Designing a minibinder for Aspergillus alpha N-terminal protein methyltransferase 1

The starting design is a 94-residue minibinder that lays an extended loop across its target, alpha N-terminal protein methyltransferase 1 from Aspergillus, with its first and third helices alongside. All structures and outcomes here are computed rather than measured, and real binding may differ.

Target sequence: MSTEPVNLTQSDSVPPNAPADAQIDQSIAVKYWSDKPATVNGMLGGYAQVSRTDLQGSKKFLSKARRLVPGCPATGRLKRGVDCGAGIGRVINDFLGQVCEVVDAVEPVEKFSRALSERQLTKNCVLGKVLTMGIEDWVPGVKEYDLIWAQWSVVYLTDAQLVEYLVRCRGALTDTGVMVIKENVSEEPEGDIYDDSESSVTRTDEKLRKLFKQAGMHLILSEEQTGFPKQLRLLPVWSYALRPKC

Starting binder sequence: SVGLFLSGPLKLKRGPQRVFRRYSELVAPSFSPDRSKYSPEERALLAALEEAERKKDIPALFDVLDEALAILKKDPSDEFAHAIVGRIVEIMRR

Structure prediction before any mutation:
């Protein structure tokens, strides 16, 4: 046993020169999440208390984004949406189900997609397809969705996979459709952050915007989530509304 | 139970994240069962920790963490402060 004190002024070890996304292994991520409870607190990593604030922020953000899309109804329900990385359906149950007539779900963890399927439809939402798969393998139909929602899920994709996913989503949006990505954003001077416990990458705002451009997606709105208590010491969370670039 | 996973959809800022990662890999000192060995200031901080844990008050836990880290900045070998940090990390992981 070491007799020397722990020095908290030193250092994370960040591998030199390795791209943060280079080590992503989706099987590690699926195993990590498969061990988590199928509850709102499990889905939020112990931060269930922020769920209401998160959902309110998402609702307001989508309302703003819809007003920026010519021909998109400003109010009322969109015909079909999809939640990419749906977990147990937290976002569907308390947000997307109120803004879409039908919502599909993509979720790789079987325990979570089963829990979501077993909830069945409530009065206000038709649950459509529930696909137990990673978004890296998901191939949507052409012009199928008025809304594609990807929250805390693209972090499990390499940069190349994220561009490929965005290209598929670009083709899947209806003529008035919008895609939203909602994610933590790295503030670190060294850029993107790899998290080896879940095999994910937290990207900088700059990196995300570059990947959107690579995929031919036009960023129409971005906004930082507000209302999370500062004392929780969380990285900022941003929403990005995307449409196909002409 | 209330738990703060070291990894999850929401991510800690780098400072607290570094602390939690380091203490997850180490064994922190235990608190003495004899509280009379602690100074009045140390007893007050430990009481604040226990109150925050009982109430599941995450902001208060971070306030206690900041105080313990300030002690460690002055004296990196301070066993009481290490015990405080270790306990907070344990609480946040549950």
């Amino acid at each position: 046993m070491s007799t020397e004190p722990v020095n908290l002024t030193q250092s994370d070890s960040v591998p030199p020169n390795a791209p943060a996304d280079a080590q992503i292994d989706q099987s590690i991520a699926v195993k990590y999440w498969s061990d988590k409870p199928a509850t709102v607190n499990g889905m939020l990593g112990g931060y269930a208390q922020v769920s209401r604030t998160d959902l309110q922020g998402s609702k307001k953000f989508l309302s703003k984004a819809r007003r920026l899309v010519p021909g998109c109804p400003a109010t009322g329900r969109l015909k079909r949406g999809v939640d990419c990385g749906a977990g147990i359906g937290r976002v569907i149950n308390d947000f997307l189900g109120q803004v879409c007539e039908v919502v599909d779900a993509v979720e790789p963890v079987e325990k979570f997609s089963r829990a979501l399927s077993e909830r069945q439809l409530t009065k206000n939402c038709v649950l459509g397809k529930v696909l137990t798969m990673g978004i890296e393998d998901w191939v949507p139909g052409v012009k199928e969705y008025d809304l594609i929602w990807a929250q805390w899920s693209v972090v499990y994709l390499t940069d190349a996979q994220l561009v490929e996913y965005l290209v598929r989503c670009r083709g899947a949006l209806t003529d008035t459709g919008v895609m939203v990505i909602k994610e933590n954003v790295s503030e670190e001077p060294e850029g993107d952050i790899y998290d080896d416990s879940e095999s994910s990458v937290t990207r900088t705002d700059e990196k995300l915007r570059k990947l959107f451009k690579q995929a031919g997606m036009h960023l129409i709105l971005s906004e930082e989530q507000t209302g999370f208590p500062k004392q929780l010491r969380l990285l900022p969370v941003w929403s990005y509304a995307l449409r196909p670039k002409c | 139970s209330v738990g703060l996973f070291l990894s999850g959809p929401l991510k800690l800022k780098r400072g607290p994240q570094r602390v939690f990662r380091r203490y997850s890999e180490l064994v922190a000192p235990s608190f003495s069962p004899d509280r009379s060995k602690y100074s009045p200031e140390e007893r007050a901080l430990l009481a604040a920790l226990e109150e925050a844990e009982r109430k599941k008050d995450i902001p208060a836990l971070f306030d206690v963490l900041d105080e313990a880290l300030a002690i460690l900045k002055k004296d990196p070998s301070d066993e009481f402060a290490h015990a405080i940090v270790g306990r907070i990390v344990e609480i946040m992981r549950r």

In the binder's loop, P9 sits among target W33, M43, L44 and W152, while K11 forms salt bridges with target D195 and E198. Helix 1 faces acidic target residues, including E188, E190 and D196, and helix 3 lies against target Q231, L232 and R233. Each round makes substitutions in the binder and compares the result with the current lead, initially the starting design.

Round 1. Suppose the binder takes S to N at position 7, L to M at 12 and F to L at 62: which way does binding move? Loop residue S7 hydrogen-bonds to target D195 and S197, while L12 and helix 3's F62 touch target R233. Prediction: downward. The variant has no reliable placement on the target. The longer asparagine may upset the hydrogen bonds, but any of the three could be responsible.

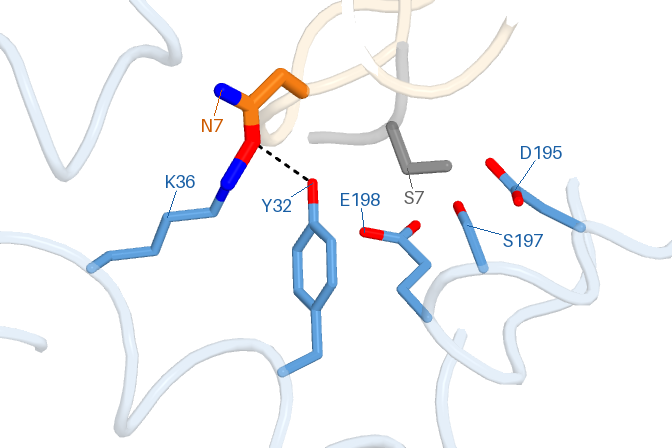
S to N at position 7 near target Y32, D195, S197 and E198, with the old side chain gray, the new one orange and target residues blue. Dashes in these pictures mark polar contacts in a single prediction; the text counts only contacts that most of the models share.

Round 2. Could L to A at position 12 with R to Y at 22 strengthen binding? L12 rests against target R233, and R22, in helix 1, has no lasting contact. Prediction: no, binding likely weakens. The complex is too uncertain to read. Alanine offers less nonpolar surface, though its effect cannot be separated from the tyrosine's.

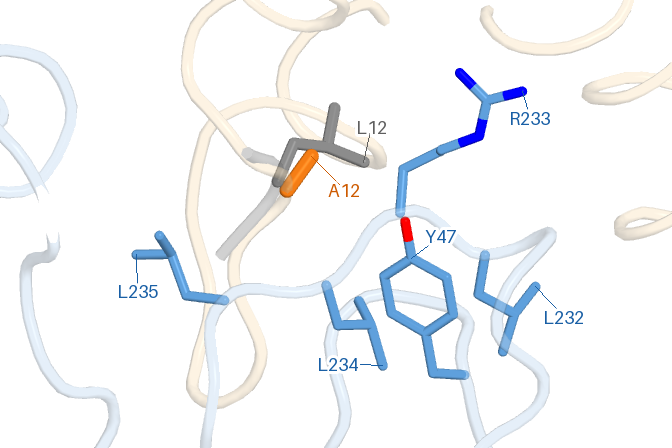
L to A at position 12, with target Y47, L232, R233 and L234.

Round 3. If we make R to L at position 22 and F to I at 62, do we lose affinity? R22 has no regular partner, while F62 lies against target L232 and R233. Prediction: yes, affinity falls. No dependable arrangement emerges. Branched isoleucine may be a poor stand-in for a broad, flat ring.

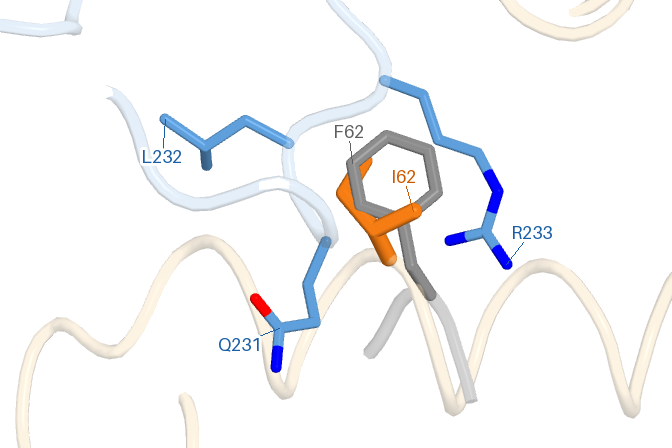
F to I at position 62, with target Q231, L232 and R233.

Round 4. With E to K at position 25 and P to G at 59, where does binding go? E25, in helix 1, makes no steady contact, and P59, in helix 3, touches target Q231. Prediction: upward, and this becomes the current lead. K25 stays free, G59 only grazes target Q231 to R233, and binder K11 gains a backbone hydrogen bond to target N184. The contacts at the substituted sites do not explain the gain.

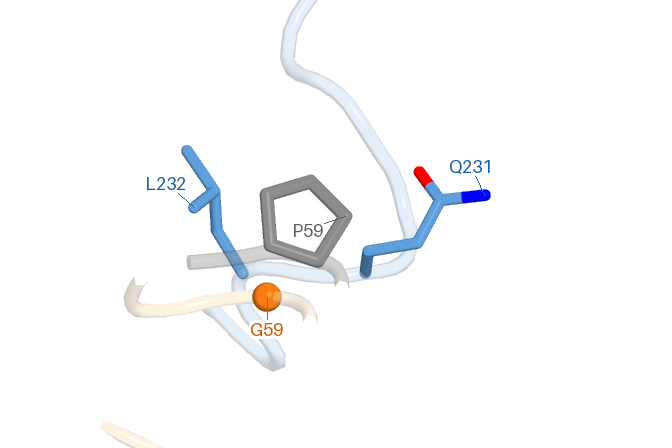
P to G at position 59, with target Q231 and L232.

Round 5. Could L to I at position 4, F to W at 5 and P to I at 9 boost binding? In the current lead, L4 and F5 brush target G45, and P9 fills the pocket by target W152. Prediction: no, binding likely drops. I4 and W5 both meet target G45. I9 stays in the pocket but lacks the backbone hydrogen bond to W152, and binder K11 loses its bond to target N184. The pocket may suit proline's compact ring better.

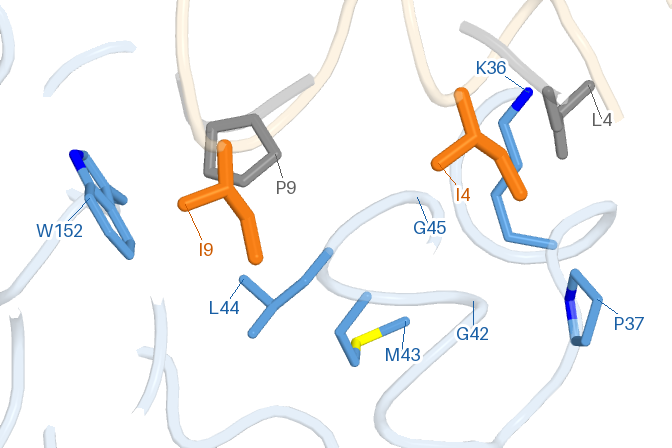
P to I at position 9 and L to I at 4, with target K36, M43, L44, G45 and W152.

Round 6. Do L to F at position 6 and F to K at 62 cost affinity? Loop residue L6 skims target Y32, and F62 covers target L232 and R233. Prediction: yes, affinity falls sharply. The binder finds no convincing position. Lysine would put a positive charge beside target R233, a plausible problem, although F6 may contribute.

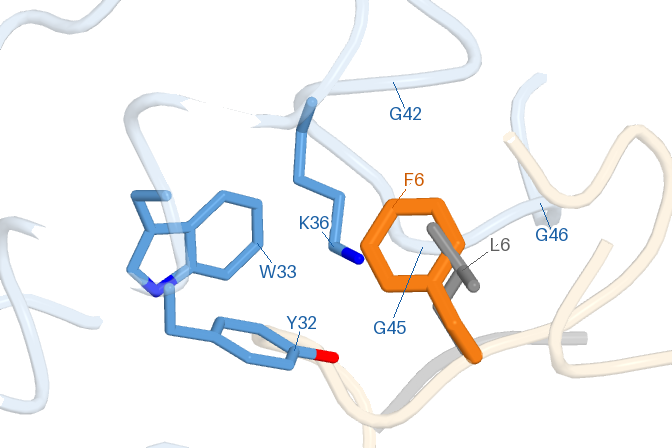
L to F at position 6, with target Y32, W33 and K36.

Round 7. If the current lead acquires R to W at position 21, D to Q at 63 and D to L at 66, how does binding respond? R21, in helix 1, pairs with target D195 and D196, and both helix 3 aspartates pair with target R233. Prediction: it goes steeply downward. The placement is unreliable. All three replacements are neutral, so lost charge pairing is a likely cause.

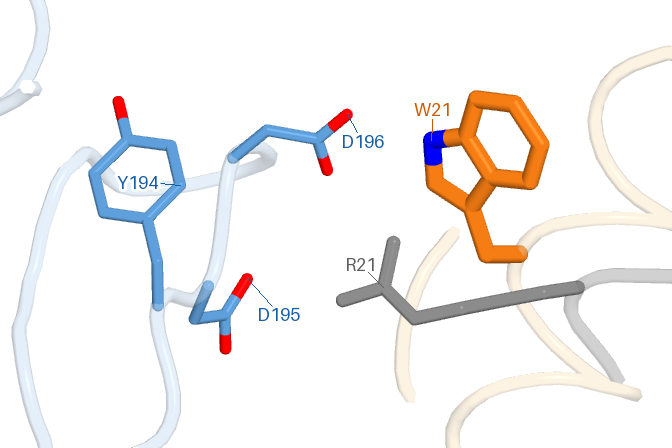
R to W at position 21, with target Y194, D195 and D196.

Round 8. Could V to L at position 2, F to L at 31 and I to K at 58 improve binding? V2 and F31 lie in loops without steady target contact, while I58, in helix 3, touches target Y47 and L232. Prediction: yes, binding likely improves, and all three carry forward. K58 keeps contact with Y47 and hydrogen-bonds to the backbone of target G46, though binder K11 loses its backbone bond to target N184. Lysine's long stem and polar tip may suit this spot, but the leucines, still off the interface, could act through the fold.

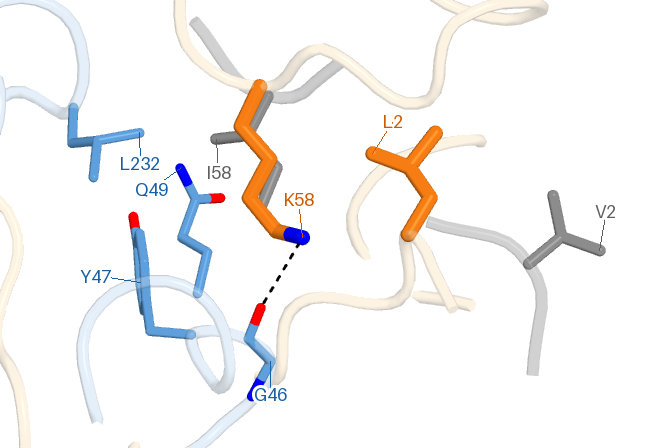
I to K at position 58 and V to L at 2, with target G46, Y47, Q49 and L232.

Round 9. If we make K to R at position 11 and D to H at 66, does affinity suffer? K11 bonds with target D195, E198 and S200, and D66 pairs with target R233. Prediction: yes, severely. No trustworthy complex forms. Arginine's wider tip may not fit the lysine site, and histidine gives up the negative charge facing R233.

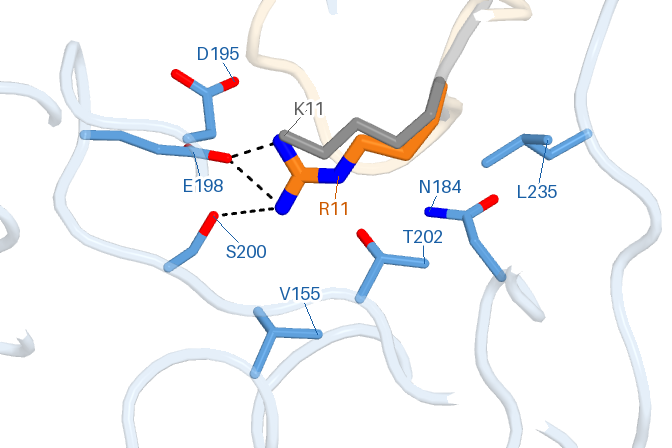
K to R at position 11, with target N184, D195, E198 and S200.

Round 10. Given F to D at position 5, P to Y at 9 and R to F at 18, which way does binding shift? F5 lies along target K36, G42 and G45, P9 occupies its pocket, and R18, in helix 1, grazes target E188. Prediction: far downward. The binding arrangement is uncertain. Tyrosine may overfill the pocket, and aspartate cannot supply F5's nonpolar surface.

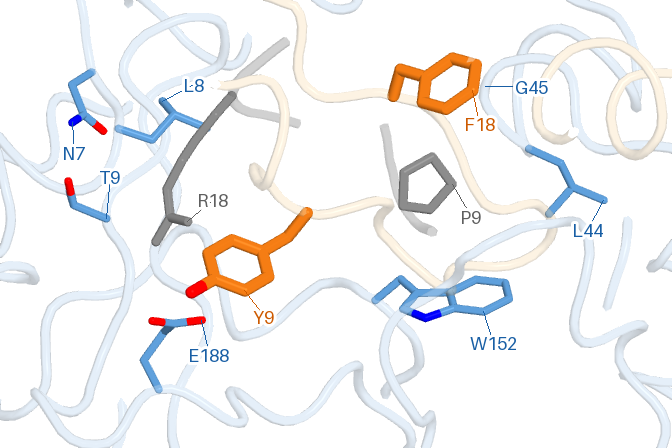
P to Y at position 9 and R to F at 18, overlaid on the earlier design's pose, with target L44, G45, W152 and E188.

Round 11. Could K to V at position 11, on its own, tighten binding? K11 runs past target N184 and L235 to reach acidic D195 and E198. Prediction: no, binding likely weakens greatly. The binder has no credible docking position. Short, neutral valine cannot form those salt bridges, which suggests that reach and charge matter here.

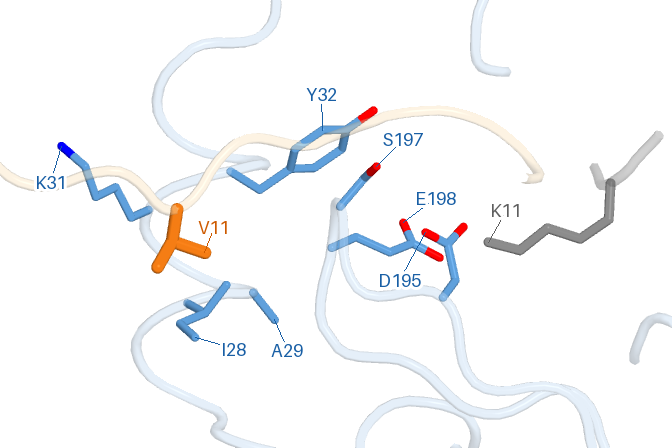
K to V at position 11, overlaid on the earlier design's pose, with target Y32, D195, S197 and E198.

Round 12. Does P to V at position 9 lose affinity? P9 nestles among target W33, M43, L44 and W152. Prediction: yes, affinity declines. V9 keeps these neighbors but, like I9, lacks the backbone hydrogen bond to W152. Binder V27 picks up target M1, while binder L4 and F5 lose contacts with target Y47, K36 and G45. Proline's rigidity may help hold the loop in shape.

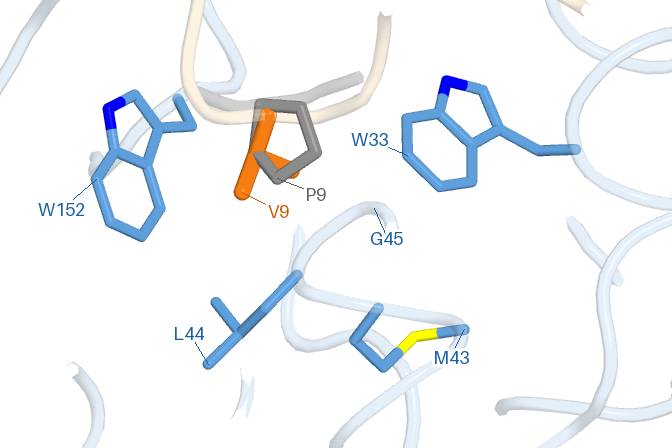
P to V at position 9, with target W33, M43, L44 and W152.

Round 13. Suppose the current lead takes L to K at position 4: where does binding head? L4 rests on target G46 and Y47. Prediction: downward. K4 merely brushes target K36. Binder G8 gains a backbone hydrogen bond to target E198, but binder F5 and L12 lose contacts. A nonpolar side chain against Y47 probably helps seat this end of the loop.

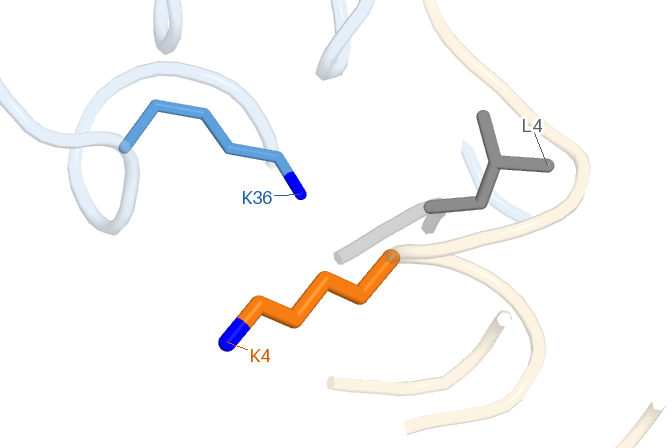
L to K at position 4, with the old binder overlaid on the new pose and target K36 drawn.

Round 14. Could R to N at both positions 14 and 18 boost binding? R14, in helix 1, touches target I193 and forms a salt bridge with E188, which R18 just reaches. Prediction: no, binding likely drops heavily. The binder shifts, leaving N14 without a steady partner and N18 against target E188 and I193. Binder R22 now pairs with E188 and Q17 gains contacts, but L4 and F5 lose theirs to target Y47, K36 and G45. The arginines may keep the helix aligned on this acidic patch.

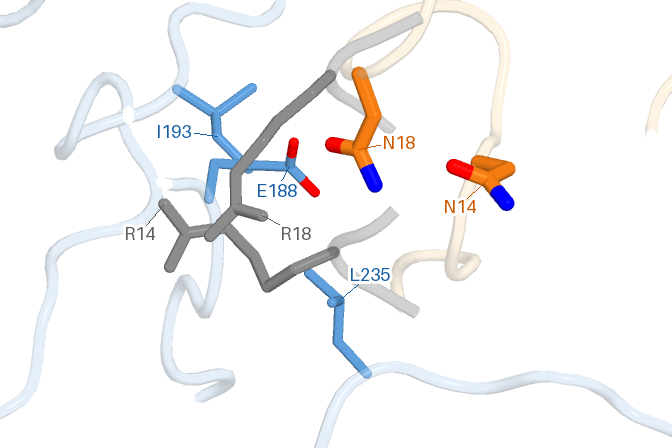
R to N at positions 14 and 18, with the old binder overlaid on the new pose and target E188, I193 and L235 drawn.

Round 15. If we make L to Y at position 12, P to W at 16 and K to M at 25, do we lose affinity? L12 and helix 1's P16 both touch target R233, while K25 has no steady partner. Prediction: yes, a great deal. The model cannot settle on a complex. Two added aromatic side chains might crowd R233, but no single cause is isolated.

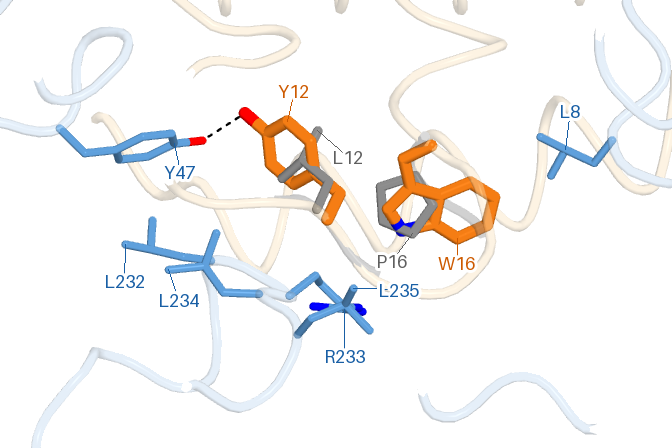
L to Y at position 12 and P to W at 16, with target Y47, L232, R233 and L234.

Round 16. With only R to H at position 14, which way does binding move? R14 lies against target E188 and I193, pairing its charge with E188. Prediction: strongly downward. H14 still touches E188, but without the salt bridge or the I193 contact. Binder L4 and F5 again lose contacts, though G8 gains a backbone bond to target E198. Like asparagine, histidine probably lacks the necessary length and charge.

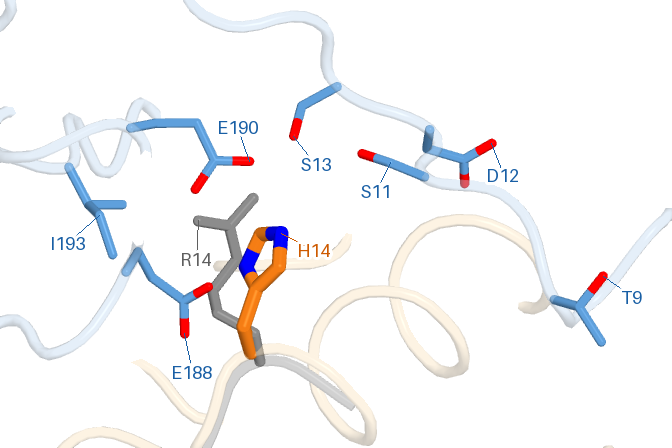
R to H at position 14, with target E188, E190 and I193.

Round 17. Could L to I at position 4 with L to R at 10 strengthen binding? L4 meets target G46 and Y47, and loop residue L10 sits among target Y47, W152 and L234. Prediction: no, binding likely falls a long way. No placement is dependable. A charge in L10's hydrophobic surroundings is the likelier culprit, since round 5's variant still docks with I4.

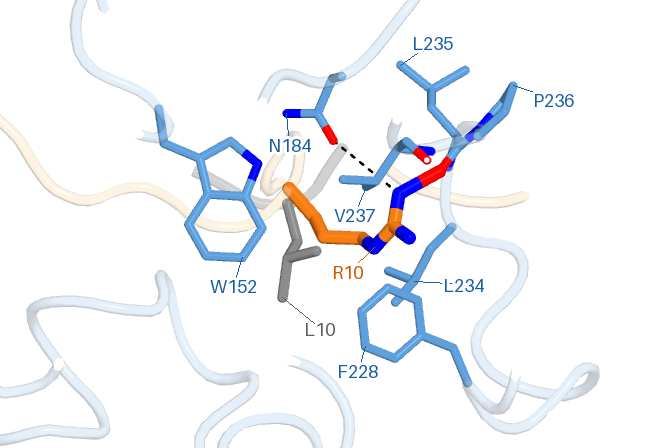
L to R at position 10, with target W152, F228, L234 and L235.

Round 18. If we make P to Y at position 16, do we give up affinity? P16 rests against target R233. Prediction: no, we gain it, and the substitution is kept. Y16 holds that contact and adds a hydrogen bond to R233, probably because tyrosine offers both a flat ring and a hydroxyl. Binder R18 gains a salt bridge with target E190. Meanwhile, binder L12 leaves target R233, R14 loses its salt bridge with target E188, and P9 loses its backbone bond to target W152, so none of these interactions seems indispensable.

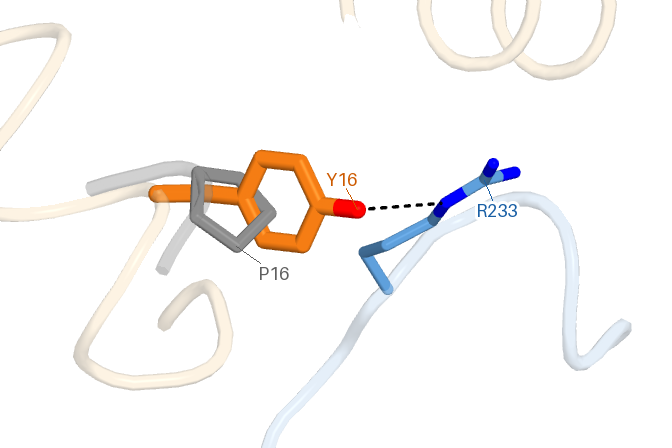
P to Y at position 16, with target R233.

The best design overall combines the substitutions from rounds 4, 8 and 18: L2, Y16, K25, L31, K58 and G59. It is predicted to bind far better than the starting design, with a confidently modelled interface.

Final binder sequence: SLGLFLSGPLKLKRGYQRVFRRYSKLVAPSLSPDRSKYSPEERALLAALEEAERKKDKGALFDVLDEALAILKKDPSDEFAHAIVGRIVEIMRR

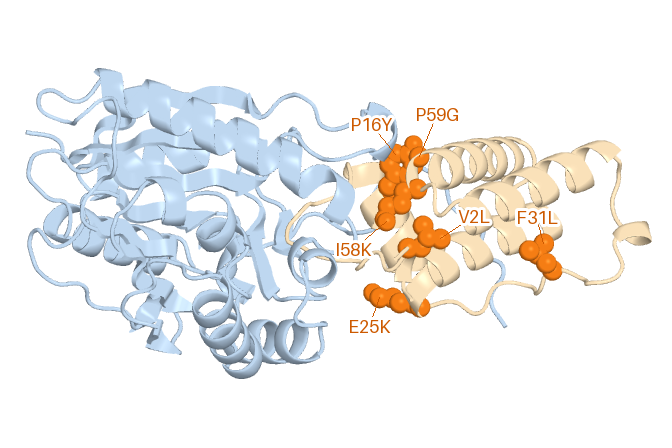
The whole final complex, with the target pale blue, the binder pale orange and side chains that differ from the start as orange spheres.

What does this target want from a binder? The predictions favor a closely fitted loop, with proline at 9 in the pocket by target W152 and lysine at 11 reaching target D195 and E198. Leucine at 4 suits target Y47. With less direct evidence, they also favor phenylalanine at 5, a small hydrogen-bonding residue at 7 and a hydrophobic one at 10.

On the helices, the predictions favor arginine at 14 and probably at 18 and 21, facing the target's acidic residues. Around target R233 they favor tyrosine at 16 and, judging from combined substitutions, phenylalanine at 62 and aspartates at 63 and 66. Lysine at 58 appears to suit target G46 and Y47. They argue against replacing P9, shortening or neutralizing K11 or R14, and putting charges at the nonpolar contacts made by positions 4, 10 and 62.